Reshaping a nanobody against elongation factor 1-beta

A phenylalanine, with its flat, oily ring, stands out among the strands that form this site on elongation factor 1-beta from Nitrososphaerota. The structures and binding effects described here all come from computation, and none is measured.

Target sequence (possibly one domain of the protein): MAKVLMLIRVMPSDETVDLDGLVDKISKGLPEGIELRESKREPIAFGAESLLMAFTMPDEEGHAYALEEYLRSFPEIQEFVTEFVTRI

Starting nanobody: EVQLVESGGGLVEAGGSLRLSCVASGLTSSILLLAWFRQVPGQEREFVSHILRLLGYTYYADSVKGRFTISRDNAKNAMYLQMNELKPDDTAVYYCAATTRKEISSVGDLDAYFWGQGTQVTVSS

Here is the predicted structure of the unmutated complex.
């Protein structure tokens, strides 16, 4: 079955956010069919860090929208940007 | 523009190993995904493996899973393919590929990539 890979960068609301804890929270509540495959902290500037997260989901309508709405529900997330998308 | 140069190809007996290298230059910070493809004369280029430059998540064609390992070194703008347990069917020209596009229709979308010149791998029985 074809799947979609999405690479998303997540910017925390401030520097005090526990990024490891945020990864755990995101991982536990993922919408059905969506899997977190890998994540990594990445420095962006002046000691600030972001999360890079790779998700996979079925190549069907609605999964990307569901993931984005799910991420919008976290007050710990200031914003997120889709960096890369492909079918795998 | 992105330029890619492969090296490390050669002749090896079945069961042997080779390690391919690819060095990128130009707008390397814009690269989002690095990949290896291979091509047998008279056939289309076949996807082998890819790695996300920023995160390092890897994906492999079924025919090479467990035998090939892709990796990258972002400080050197380099990508590698460790090929173990080589079979005569692995004989091909191997190409390094990179995309700077944020969205491609699939890993097999050949128009999405910048390409290296290719390096020959020959596996004798």
């Amino acid at each position: 079955m074809a799947k979609v890979l999405m690479l998303i960068r997540v910017m925390p609301s401030d520097e005090t956010v526990d990024l490891d804890g945020l990864v755990d929270k995101i991982s536990k509540g993922l919408p059905e069919g969506i899997e977190l495959r890998e994540s990594k902290r990445e420095p962006i500037a002046f000691g600030a860090e972001s999360l890079l997260m790779a998700f996979t989901m079925p190549d069907e309508e609605g999964h990307a929208y569901a993931l984005e709405e799910y991420l919008r529900s976290f007050p710990e997330i200031q914003e997120f940007v889709t960096e890369f998308v492909t079918r795998i | 523009e992105v330029q890619l140069v492969e090296s490390g190809g050669g002749l090896v007996e079945a069961g042997g190993s080779l390690r391919l290298s690819c060095v990128a230059s130009g707008l390397t910070s814009s690269i989002l995904l690095l990949a290896w493809f291979r091509q047998v004369p008279g056939q289309e280029r076949e996807f082998v493996s890819h790695i996300l430059r920023l995160l390092g998540y890897t994906y492999y064609a079924d025919s090479v899973k467990g035998r090939f390992t892709i990796s990258r070194d972002n400080a050197k703008n380099a990508m590698y393919l460790q090929m173990n347990e080589l079979k005569p069917d692995d004989t091909a020209v191997y190409y390094c590929a990179a995309t700077t596009r944020k969205e491609i229709s699939s890993v097999g979308d050949l128009d999405a990539y910048f390409w290296g010149q290719g390096t020959q791998v020959t596996v004798s029985s």

Numbering runs sequentially along each chain, without an antibody scheme. Each candidate makes swaps in the template, the best binder so far, and is compared with it. Residues belong to the binder unless marked as the target's.

1. Problem: In CDR2, Tyr57 rests on target Leu5 and Arg37, and Tyr59 on target Ile88. Would I regret ordering Y57N with Y59M? Solution: Not really; predicted binding is about the same, and the template stays. Asn57 only grazes the target, Met59 still meets target Ile88, and Leu54 gains target Leu52, perhaps offsetting the lost ring.

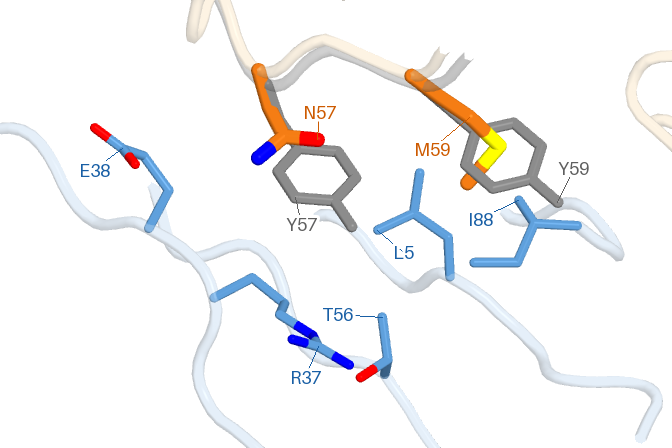
Y57N and Y59M near target Leu5, Arg37 and Ile88, with old side chains gray, new ones orange and target residues blue. In every panel, a dashed line is a polar contact in that particular model; the description keeps to bonds found in a majority of the models.

2. Problem: CDR2's Leu55 nestles against target Leu7, Glu38, Ser39, Lys40 and Ala54. In CDR3, Lys102 shares a backbone hydrogen bond with target Val85, and Ser105 brushes target Thr86 and Arg87. Which way do L55M, K102S and S105T shift affinity? Solution: Sharply downward, by prediction. No reliable binding arrangement emerges, and the swaps cannot be blamed separately.

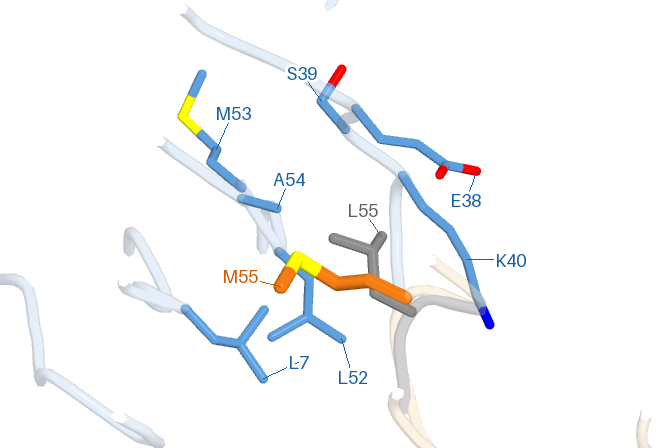
L55M, overlaid on the template's pose, near target Leu7, Glu38 and Lys40.

3. Problem: CDR3's Ile104 lies against target Phe84 and Thr86 and bonds to the backbone of target Val85. Does I104T improve complementarity? Solution: No, modelled binding worsens. Thr104 holds no lasting contact, and the binder shifts, leaving target Leu5 while Phe47 and His50 reach target Ile88. A smaller, polar side chain probably covers the aromatic ring poorly.

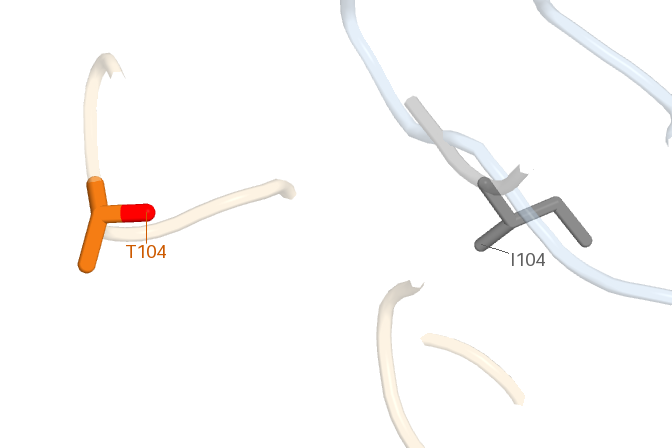
I104T, with the old binder overlaid on the new pose and no target residue near enough to draw.

4. Problem: Leu55 sits by target Leu7, Tyr57 by target Leu5, and Tyr59 by target Ile88. Would I regret ordering L55F, Y57F and Y59W together? Solution: Probably; predicted binding is far worse. The candidate finds no convincing pose. Added bulk may crowd CDR2, though no swap is isolated.

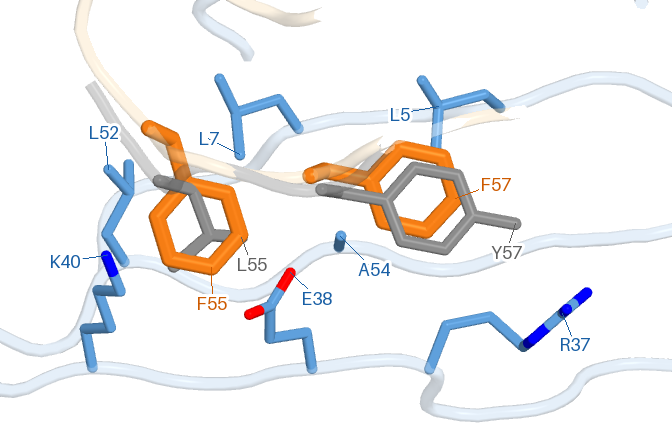
L55F and Y57F near target Leu5, Leu7 and Arg37.

5. Problem: CDR1's Ser30 has no stable contact, while Ile104 covers target Phe84 and Thr86. Predict how S30R with I104L shifts affinity. Solution: Upward; predicted affinity rises, and this becomes the template. Arg30 stays unengaged, Leu104 keeps isoleucine's contacts, and Val107's backbone gains a hydrogen bond to target Thr86. Leucine's different branching may seat the loop better, but arginine could also contribute.

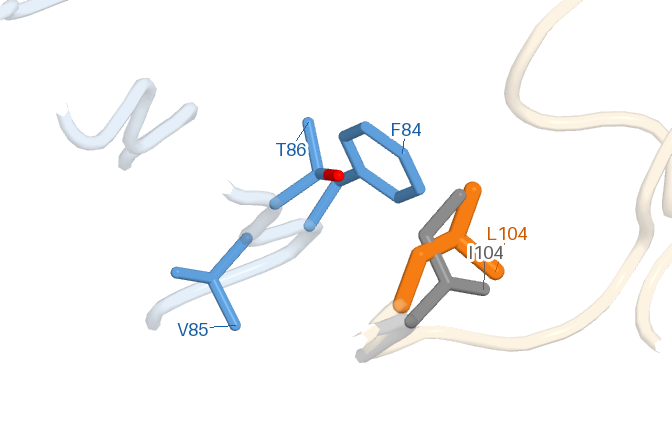
I104L beside target Phe84, Val85 and Thr86.

6. Problem: CDR1's Leu32 leans on target Phe84. Does L32P improve the fit? Solution: No, computed binding worsens. Pro32 still touches the ring, so the contacts leave the loss unexplained.

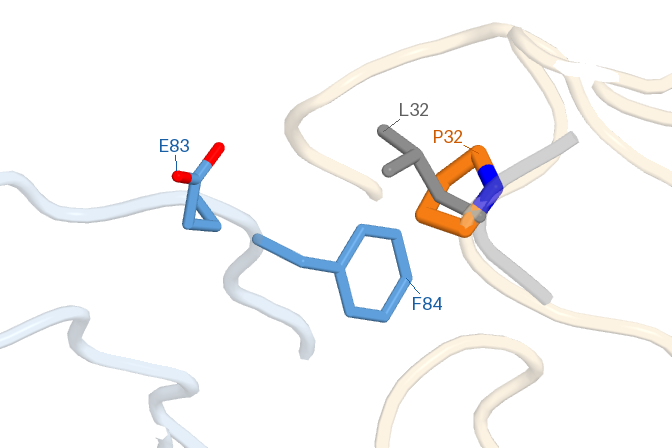
L32P beside target Glu83 and Phe84.

7. Problem: Leu55 now also touches target Leu52, and Tyr57 meets target Leu5, Arg37 and Ala54. Is L55N with Y57M an order I'd regret? Solution: Probably; predicted binding falls steeply, with no dependable pose. Burying a polar amide against leucines is plausibly costly, although Met57 may share the blame.

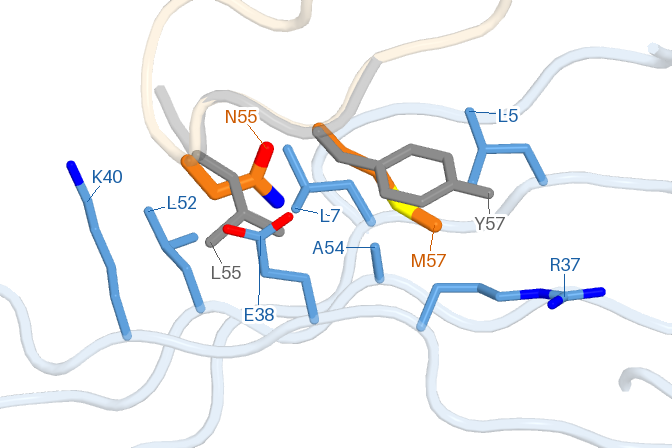
L55N and Y57M, overlaid on the template's pose, near target Leu5, Leu7 and Leu52.

8. Problem: In CDR2, Leu52 touches target Leu5, Leu7 and Phe84, Leu54's backbone bonds to target Lys40, and Leu55 adjoins target Leu7. Where do L52M, L54N and L55N send affinity? Solution: Far downward, as modelled. The binder settles nowhere with confidence, possibly because the loop loses much of its oily surface.

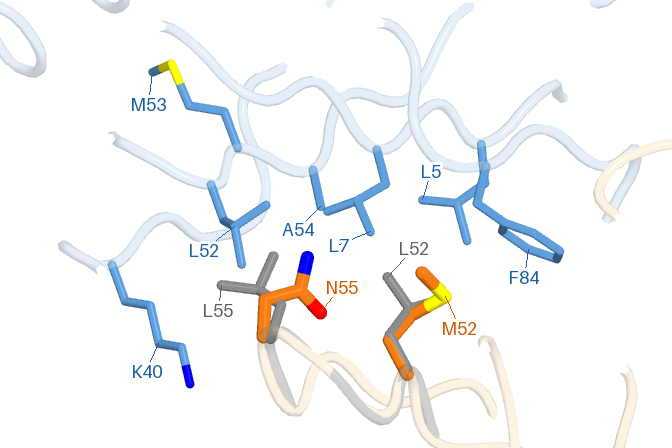
L52M and L55N, overlaid on the template's pose, near target Leu5, Leu7 and Phe84.

9. Problem: Leu55 lies between target Leu7 and Lys40. In CDR3, Arg101 skims target Phe84 and Leu104 presses against it. Do L55W, R101V and L104Y improve complementarity? Solution: No, predicted binding worsens and the pose moves. Trp55 loses target Ser39 and Lys40, Val101 still skims the ring, and Tyr104 merely brushes target Val85. New hydrogen bonds from His50 and Tyr57 apparently cannot repay this, suggesting the larger rings fit poorly.

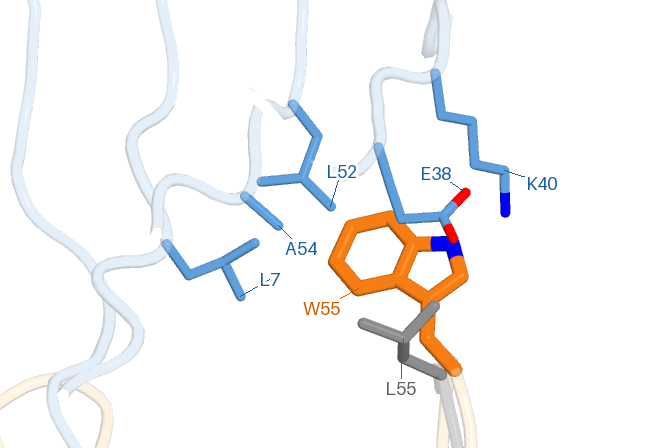
L55W near target Leu7, Glu38 and Lys40, with the old binder overlaid on the new pose.

10. Problem: Lys102 pairs with target Val85, backbone to backbone. Would I regret ordering K102V? Solution: Probably; computed binding is far worse, and no trustworthy pose remains. Valine could make the same bond, so that contact does not explain the result. Lysine's charge or its effect on loop shape may matter.

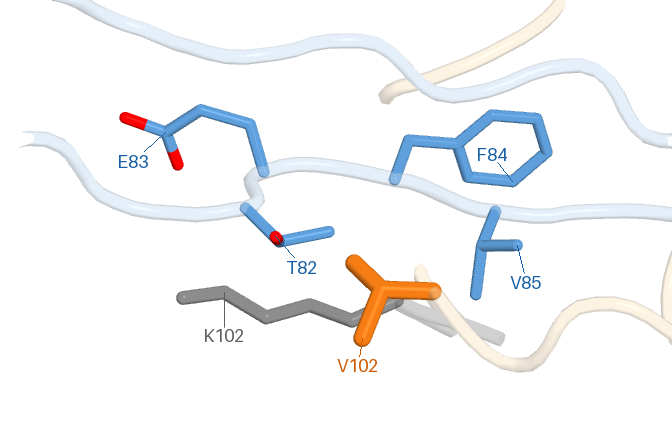
K102V, overlaid on the template's pose, near target Glu83 and Val85.

11. Problem: The backbone of CDR3's Val107 bonds to target Thr86 and Arg87. Predict how V107E shifts affinity. Solution: Downward; affinity likely drops. Glu107 keeps the bond to target Arg87 and touches target Ile88, but forms no salt bridge. Losing the bond to target Thr86 may be the cost.

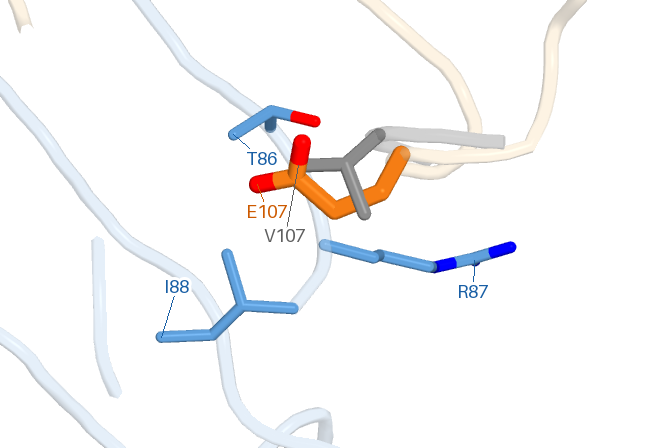
V107E beside target Thr86, Arg87 and Ile88.

12. Problem: Tyr57 covers target Leu5, Arg37 and Ala54, and CDR3's Glu103 rests on target Val85. Do Y57W and E103L improve the fit? Solution: No, modelled binding worsens. Trp57 trades target Ala54 for Glu38, and Leu103 makes no steady contact. Either change could be responsible.

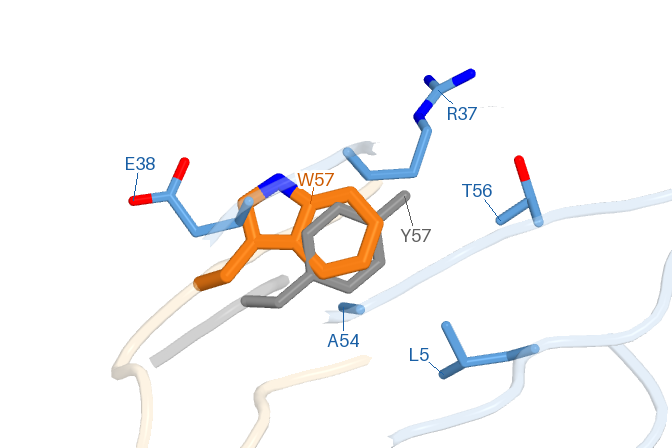
Y57W near target Leu5, Arg37 and Glu38.

13. Problem: Leu32 touches target Phe84, Leu55 sits among target Leu7, Leu52 and Ala54, and CDR3's Ser106 meets target Arg87. Would I regret ordering L32P, L55I and S106D? Solution: No, predicted binding improves, making this the template. Pro32 stays on the ring, Ile55 exchanges target Ala54 for Met53, and Tyr57 gains target Glu38. Asp106 only grazes target Thr86 and Arg87. Since L32P alone fared worse, isoleucine's shape or aspartate's charge near the arginine may supply the gain.

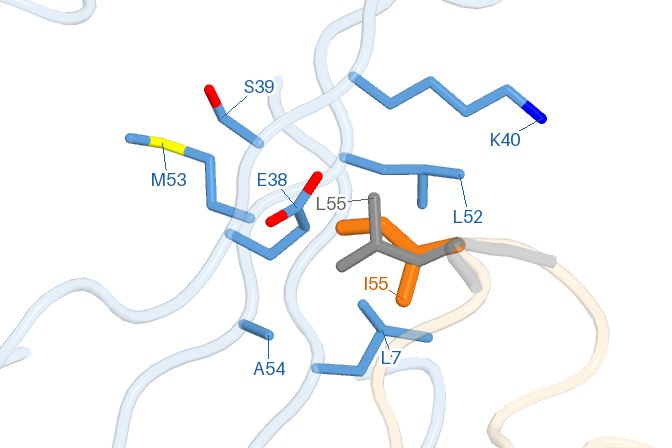
L55I among target Leu7, Lys40, Leu52 and Met53.

14. Problem: CDR1's Leu33 and CDR3's Leu104 both contact target Phe84. Which way do L33V and L104Y move affinity? Solution: Steeply downward, by prediction. Val33 keeps the ring, while Tyr104 loses it but retains target Val85 and Thr86. A new salt bridge from Arg30 to target Glu83 seems unable to compensate for poorer coverage of the ring.

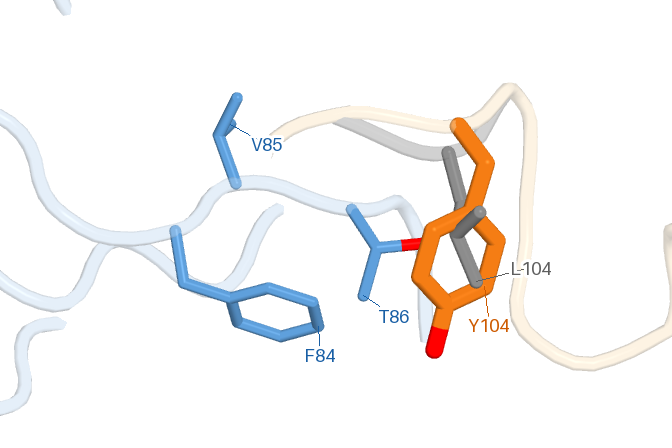
L104Y beside target Phe84, Val85 and Thr86.

15. Problem: Leu54 touches target Leu7 and bonds to target Lys40, Lys102 now forms a salt bridge with target Glu83, and Leu104 covers target Phe84. Do L54A, K102P and L104I improve complementarity? Solution: No, computed binding is much worse. The backbone bonds survive, and Ile104 keeps its packing and adds a bond to target Thr86. However, Ala54 misses target Leu7 and Pro102 lacks the salt bridge, both plausible costs.

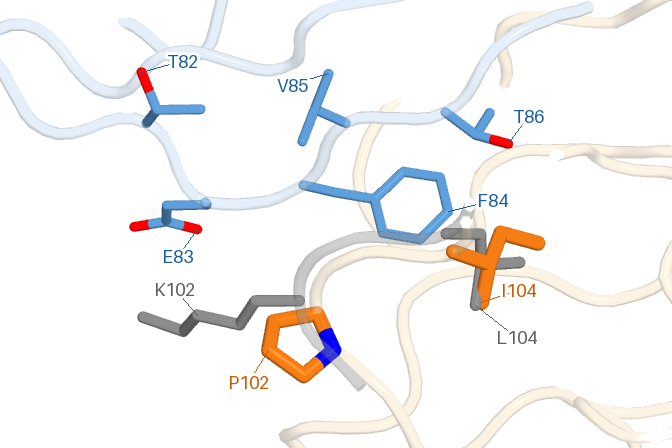
L104I and K102P near target Glu83, Phe84 and Val85.

16. Problem: Tyr57 spans target Leu5, Arg37 and Glu38, while Glu103 touches target Val85. Is Y57K with E103L a pair I'd regret ordering? Solution: Probably; predicted binding is far worse, without a credible pose. Lysine may be repelled by target Arg37, but E103L also appeared in an earlier losing pair.

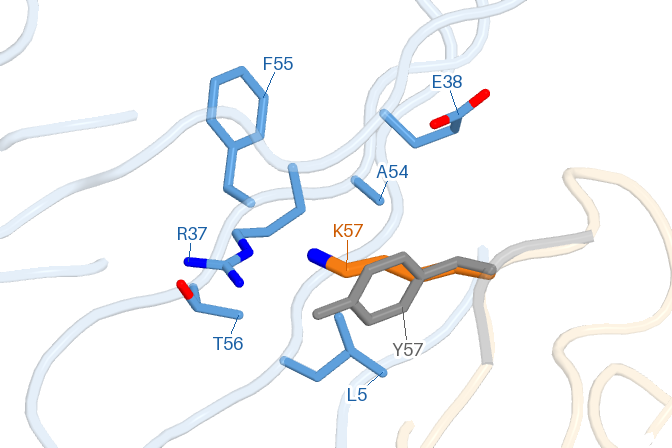
Y57K, overlaid on the template's pose, near target Leu5, Arg37 and Glu38.

17. Problem: Tyr59 lies against target Ile88. Predict how Y59A shifts affinity. Solution: Upward; predicted affinity rises, and the candidate becomes the template. Ala59 has no steady contact, so its contacts do not explain the gain. Val107 touches target Ile88 in this model, hinting that the tyrosine is dispensable.

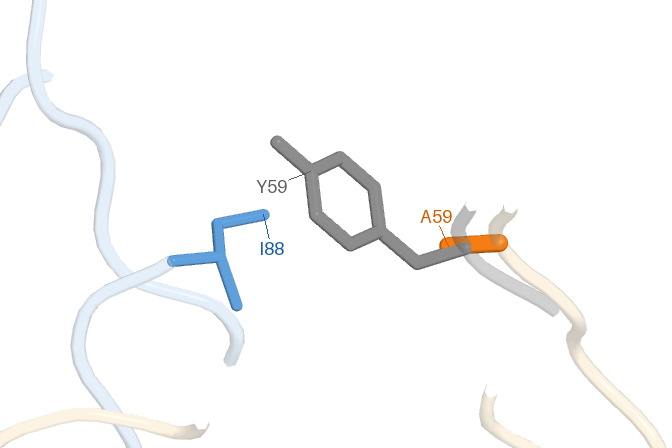
Y59A near target Ile88.

The best design overall is candidate 17, carrying S30R, L32P, L55I, Y59A, I104L and S106D. It is predicted to bind far better than the start, though its modelled interface is only moderately certain.

Final nanobody: EVQLVESGGGLVEAGGSLRLSCVASGLTSRIPLLAWFRQVPGQEREFVSHILRLIGYTAYADSVKGRFTISRDNAKNAMYLQMNELKPDDTAVYYCAATTRKELSDVGDLDAYFWGQGTQVTVSS

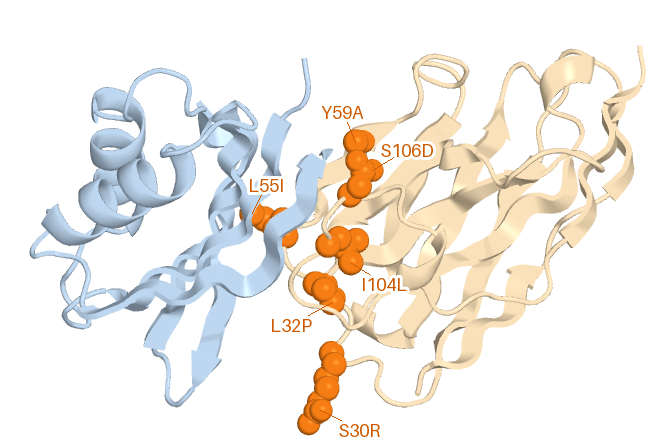
The final complex, with the target pale blue, the binder pale orange and side chains differing from the start as orange spheres.

The predictions favor aliphatic side chains around target Phe84, supplied by Pro32, Leu33, Leu52 and Leu104, although proline appears in an improved design only alongside other swaps. Target Leu5 and Leu7 are covered by CDR2, with leucines at 52 and 54, isoleucine or leucine at 55, and Tyr57 reaching toward target Arg37. CDR3 runs along target Val85 to Arg87 through backbone hydrogen bonds, with Lys102 facing target Glu83, Glu103 against target Val85, and Val107 against target Ile88. Position 59 can be small.

The models discourage threonine at 104, valine at 102 and glutamate at 107. With less certainty, because these come in combinations, they also disfavor tyrosine at 104, leucine at 103, lysine at 57, and asparagine, methionine or aromatic rings at 55.